Engineer: The target is a cytochrome c from Acidobacteriota, possibly one domain of the full protein: MKVTKLLSALFLCALVAGYSSLREPLAQTGQTSAPSSAALIERGKYLVERVAMCIDCHSPRTPTGEFDQKRWLQGSVLDFAPRHPIPNWTDIAPAIAGLPGYTEEEAVRLLETGLGPNGKPLRPPMPPYRLNHEDALAVVAYLKSLGGKK

The starting design is a 91-residue minibinder: GEHEIVVPVKGVKRDKVFDIVEKIDEKKQKDLEEDMTVTVQMYEEEDDDDDDEDERNVHLILRAYIDNEKLAKKAKKLLEKLKKIAEKEAQ

The two are predicted to dock like this:
């Protein structure tokens, strides 16, 4: 019993010492943020396509219901309307590929707060997203990366 | 009670529909009465099996919801203005 407790203590010390010795000195090299732009875009793509699902409203569909790849995130007429009156309803989701009409700062703030550049709430059915700052930056980076294509 | 007024617009080219609905939305925001809600729905035409999706026709359905029958004239007038926008832009 005493020998077993001593071996457990030595094992824990070895793990801590080994972890410290194996630590990469990346923080000491003054690592640049160069890869962060591509990583940020990849995070934004995930958020747009799989979490917030901006594509469901901002990408038009073909008549058979598939997304129109030629018009990816270029705006769409909504496929639905409210059954009952909803004030300030809009029937379109605007183009967001390339963020036409928004600065990056405006778009980030919009995604964090649900407020447009004029300080007013977004029109239904656009949800008032409350992304954290890093995820808002990621979405904006992805949307900007779609501008100027073709 | 609540009332619904419906105005169809037929023969809109699919490749023009987004710009048409955007112009309708601009006019709607400018002219809409407080107690009135206006929506636009796109309805696909059935002959969609043979060609360029951009060249096919769609139907637009313009709806006004009002809770006061006294607004019916104003709602019909607004919907007819919106229909004229769609017909002009479809030319």
């Amino acid at each position: 019993m005493k020998v077993t407790k001593l071996l457990s203590a030595l094992f824990l010390c070895a793990l801590v010492a080994g972890y410290s010795s194996l630590r990469e000195p990346l923080a000491q090299t003054g690592q640049t943020s160069a890869p962060s732009s591509a990583a940020l875009i990849e995070r934004g793509k995930y958020l747009v396509e799989r979490v917030a699902m901006c594509i469901d409203c901002h990408s038009p569909r073909t008549p058979t219901g598939e997304f129109d790849q030629k018009r990816w995130l270029q705006g769409s007429v909504l496929d639905f309307a409210p059954r009952h009156p909803i004030p300030n309803w809009t029937d379109i989701a605007p183009a967001i590929a390339g963020l036409p009409g928004y600065t990056e700062e405006e778009a980030v703030r919009l995604l964090e707060t649900g407020l447009g550049p004029n300080g007013k709430p977004l029109r239904p059915p656009m949800p008032p997203y409350r992304l954290n700052h890093e995820d808002a930056l990621a979405v904006v980076a992805y949307l900007k990366s779609l501008g100027g294509k073709k | 009670g609540e009332h619904e007024i419906v105005v169809p617009v037929k023969g809109v080219k699919r490749d023009k529909v987004f710009d048409i609905v955007e112009k309708i939305d601009e006019k709607k925001q400018k002219d809409l009465e407080e107690d009135m809600t206006v929506t636009v729905q796109m309805y696909e035409e059935e002959d969609d099996d043979d060609d360029d999706e951009d060249e096919r026709n769609v139907h637009l359905i313009l709806r006004a919801y009002i809770d006061n029958e006294k607004l019916a004239k104003k709602a019909k007038k607004l919907l007819e203005k919106l229909k004229k926008i769609a017909e002009k832009e479809a030319q």

How does it sit?

Analyst: Every structure and outcome here is a computer prediction, not a measurement. The binder lies against target loops, chiefly from Gly75 to Ala93. On its first helix, Phe18 and Val21 pack against target Val77 and Ile92, while Asp25 and Lys28 form salt bridges with target Arg123 and Asp91, respectively. Its second strand runs past target Ala81, Pro82 and Pro85.

Engineer: Do Val40Pro, in that strand, and Arg56Asp, in a loop, together weaken the interaction?

Analyst: Yes, the predicted interaction weakens. Pro40 still touches target Asp91 but loses valine's backbone hydrogen bond to it, plausibly because proline has no amide hydrogen. Asp56 gives up arginine's packing on target Pro63. Either substitution could be responsible.

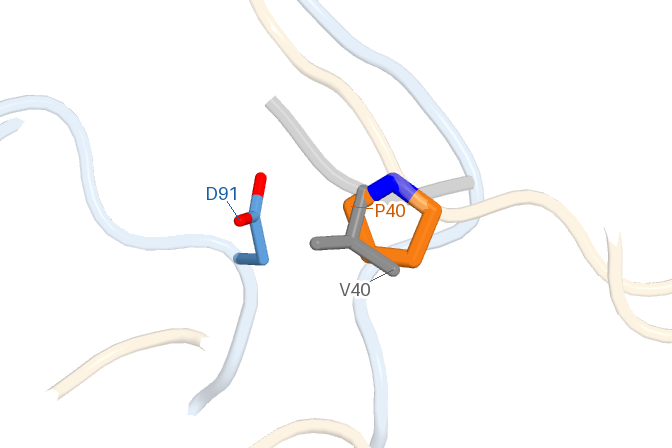
Val40Pro beside target Asp91, with the old side chain gray, the new one orange and target residues blue. Each close-up shows one of several predicted models, with close polar atoms joined by dashes; only those that persist from model to model count as bonds in the text.

Engineer: Does Lys28Phe, in the first helix, improve affinity?

Analyst: No, predicted affinity drops. Lysine pairs with target Asp91 and hydrogen-bonds to the backbone of target Trp89. Phenylalanine can do neither and finds no lasting contact.

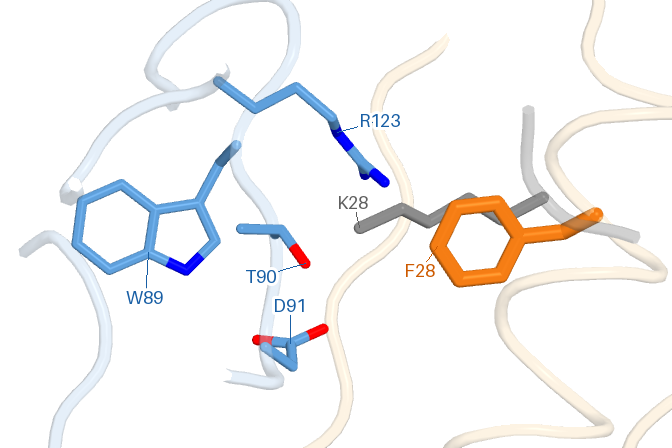
Lys28Phe with target Trp89, Thr90, Asp91 and Arg123.

Engineer: Say we put Arg14Lys into that helix. Gain, loss, or no real change?

Analyst: No real change in predicted binding. Arginine hydrogen-bonds to the backbone of target Arg61, whereas lysine only grazes target Pro63, so that bond seems dispensable. The starting design remains the parent sequence.

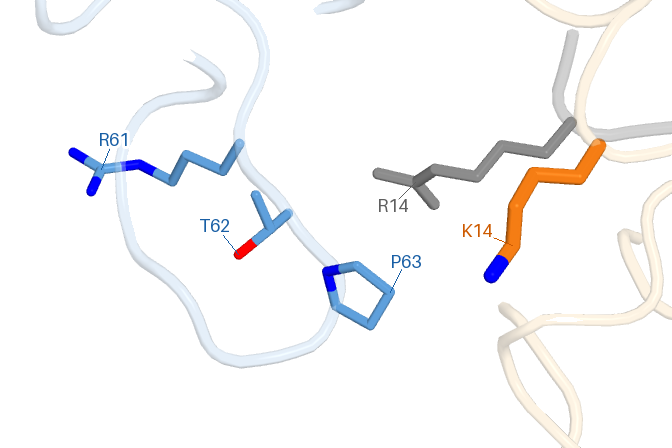
Arg14Lys near target Arg61, Thr62 and Pro63.

Engineer: Do Thr37Ser and Met42Thr, both in the second strand, favour binding or disfavour it?

Analyst: Neither, the predictions suggest. Serine packs against target Pro85 as threonine does. Met42 has no stable contact to lose, and its replacement merely brushes target Val77. Neither substitution is kept.

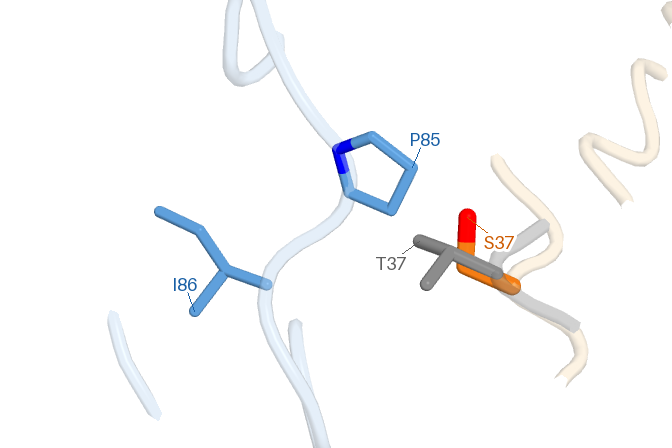
Thr37Ser beside target Pro85 and Ile86.

Engineer: Does Tyr65Ile, in the third strand, weaken the interaction?

Analyst: No, the modelled interaction tightens. Tyrosine rests on target Pro85, while isoleucine packs against both His84 and Pro85. Binder Glu2 also gains a hydrogen bond to target His84, and binder Thr37 one to the backbone of target Ile86. The smaller, branched side chain may let this loop settle closer. This variant becomes the parent sequence.

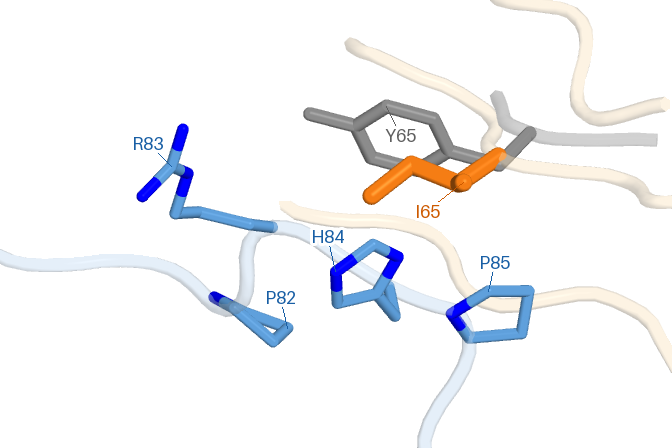
Tyr65Ile with target Pro82, Arg83, His84 and Pro85.

Engineer: Back in the helix, does Lys28Arg improve affinity?

Analyst: No, computed affinity drops. Arginine keeps the salt bridge to target Asp91 but loses the bond to the Trp89 backbone, and binder Phe18 loses contact with target Val77. Taken with the phenylalanine result, this suggests the site needs lysine's shape as well as its charge.

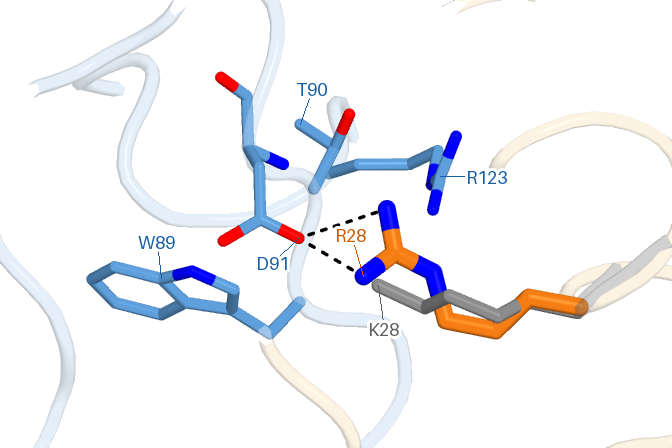
Lys28Arg with target Trp89, Thr90, Asp91 and Arg123.

Engineer: Suppose the second strand carries Gln41Ile. Gain, loss, or no real change?

Analyst: No real change is predicted. Isoleucine loses glutamine's packing on target Ala81. New contacts elsewhere, including binder Thr39 against target Trp89, may compensate.

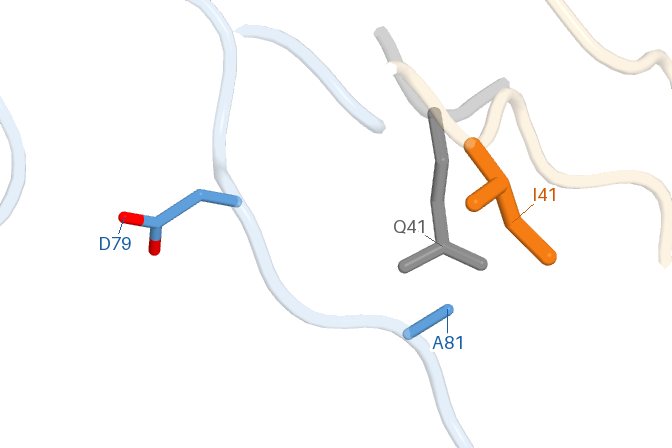
Gln41Ile near target Asp79 and Ala81.

Engineer: Does Gln29Leu, in the first helix, favour binding or disfavour it?

Analyst: Neither, as modelled. Both side chains lie against target Arg123, so glutamine's polar tip seems unnecessary for that packing.

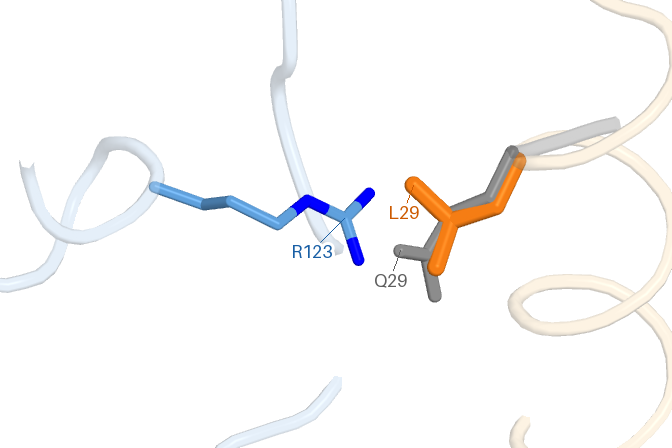
Gln29Leu beside target Arg123.

Engineer: Does Arg14Gln weaken the interaction?

Analyst: No, the predicted interaction is essentially unaffected. In the current parent sequence, Arg14 only skims target Arg61, Thr62 and Pro63, and glutamine makes no persistent contact. As with lysine, little seems to depend on this position.

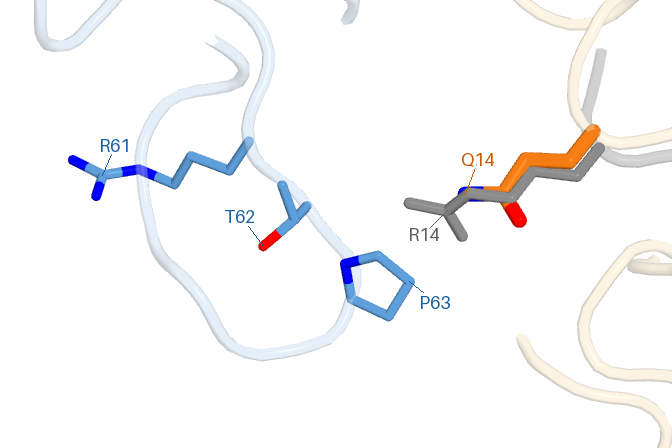
Arg14Gln near target Arg61, Thr62 and Pro63.

Engineer: Do Val21Pro in the helix and Thr39Ser in the second strand improve affinity?

Analyst: No, predicted affinity drops sharply. In the parent sequence, Val21 packs on target Val77 and Ile92, and Thr39 on target Ala81 and Pro82. The variant cannot be placed reliably, so its contacts offer no explanation. Proline may disrupt the helix, but its effect cannot be separated from serine's.

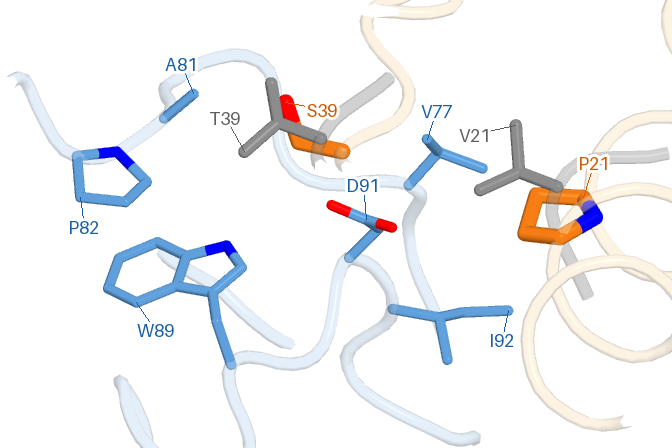
Val21Pro and Thr39Ser with target Val77, Ala81, Pro82, Trp89, Asp91 and Ile92.

Engineer: Say we introduce Asp67Val, in the loop after the third strand. Gain, loss, or no real change?

Analyst: A predicted gain. Aspartate has no regular partner, while valine packs against target Pro85, whose nonpolar ring probably suits it better. Binder Ile65 also reaches target Pro82, and binder Thr37 reaches target Trp89. The parent sequence now carries Tyr65Ile and Asp67Val.

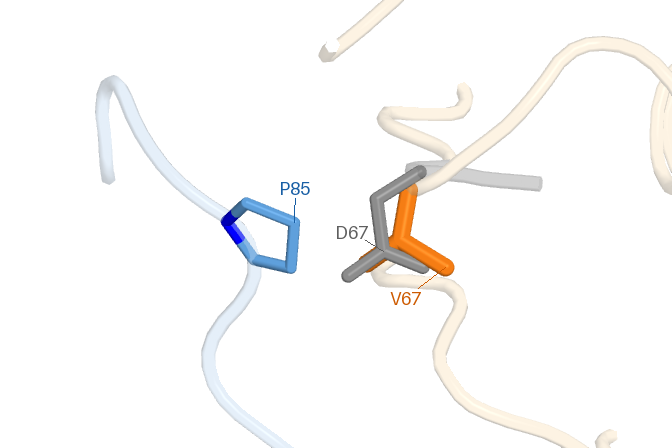
Asp67Val beside target Pro85.

Engineer: Does Gln41Leu favour binding or disfavour it?

Analyst: Neither, by prediction. Leucine keeps the contact with target Ala81 and adds Phe80, but the newly gained contacts of binder Ile65 and Thr37 disappear. As with isoleucine, a more hydrophobic residue here brings no evident benefit.

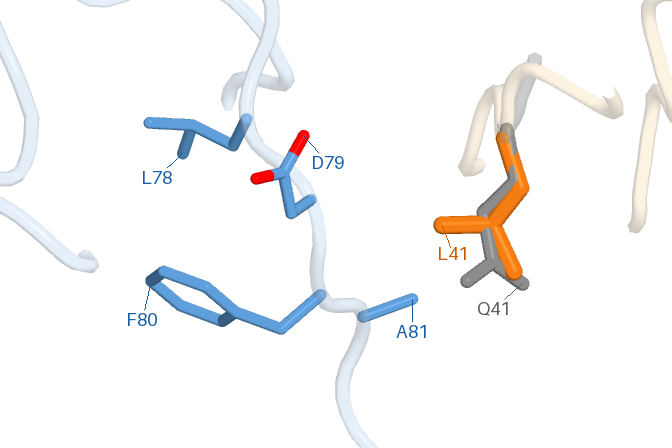
Gln41Leu with target Leu78, Asp79, Phe80 and Ala81.

Engineer: Do Val21Tyr and Thr39Lys together weaken the interaction?

Analyst: Yes, the computed interaction is far weaker. Tyrosine still touches target Val77 and Ile92 and adds Asp91, but Lys39 loses threonine's packing on target Ala81 and Pro82. The binder shifts, and its Lys28 loses both the salt bridge and the hydrogen bond. The larger side chains may not fit, though neither can be blamed alone.

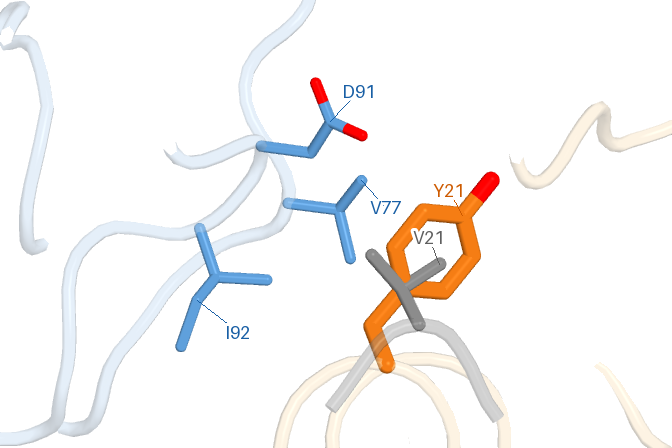
Val21Tyr with target Val77, Asp91 and Ile92.

Engineer: Do Asp35Gly, in the loop before the second strand, and Met42Pro improve affinity?

Analyst: Yes, predicted affinity improves. Neither original residue holds a stable contact, whereas Pro42 packs against target Val77 and Gly35 lightly touches target Pro85. Binder Asp25 also gains a hydrogen bond to the backbone of target Asp91, although binder Thr37 leaves target Trp89. Extra nonpolar packing or a changed backbone shape could explain the gain. Both substitutions join the parent sequence and share the credit.

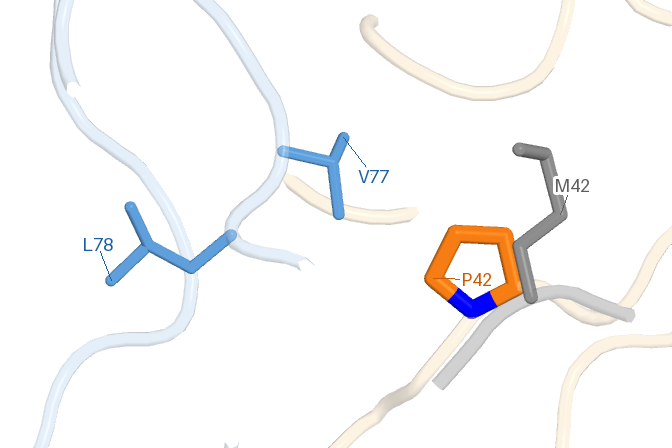
Met42Pro beside target Val77 and Leu78.

Engineer: Say we make Asp25Asn in the first helix. Gain, loss, or no real change?

Analyst: A predicted loss. Asparagine removes the like-charge pairing with target Asp91 and hydrogen-bonds to it, but gives up the salt bridge to target Arg123 and a hydrogen bond to target Thr90. Those interactions apparently outweigh the repulsion.

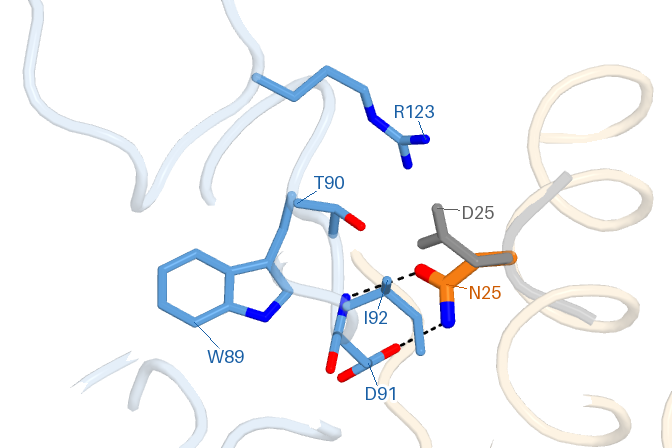
Asp25Asn with target Trp89, Thr90, Asp91, Ile92 and Arg123.

Engineer: Which design is best overall?

Analyst: The one carrying Asp35Gly, Met42Pro, Tyr65Ile and Asp67Val. It has a confidently modelled interface and is predicted to bind far better than the starting design.

Its sequence is: GEHEIVVPVKGVKRDKVFDIVEKIDEKKQKDLEEGMTVTVQPYEEEDDDDDDEDERNVHLILRAIIVNEKLAKKAKKLLEKLKKIAEKEAQ

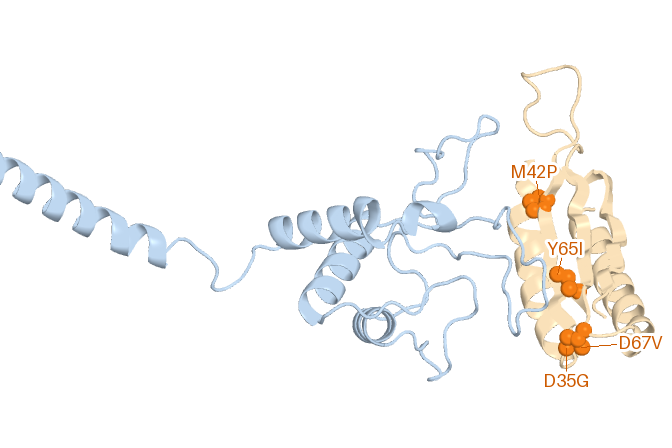
The final complex, with the target pale blue, the binder pale orange and side chains that differ from the start as orange spheres.

Engineer: So what does this target want from a binder?

Analyst: The predictions favour nonpolar packing on its loops around a specific set of charge pairs. Binder Phe18 and Val21 cover target Val77 and Ile92, with Pro42 also against Val77. Branched aliphatic residues at binder positions 65 and 67 suit the patch around target Pro85. Binder position 25 prefers aspartate, facing target Arg123, and position 28 prefers lysine, reaching target Asp91 and the Trp89 backbone. Binder positions 14, 29 and 41 tolerate the replacements tried, without gaining from them.

The predictions argue against neutralising Asp25 or replacing Lys28, even with arginine. They also favour keeping a small side chain such as valine at 21, threonine at 39 and the backbone hydrogen bond at 40, although that evidence comes only from paired substitutions.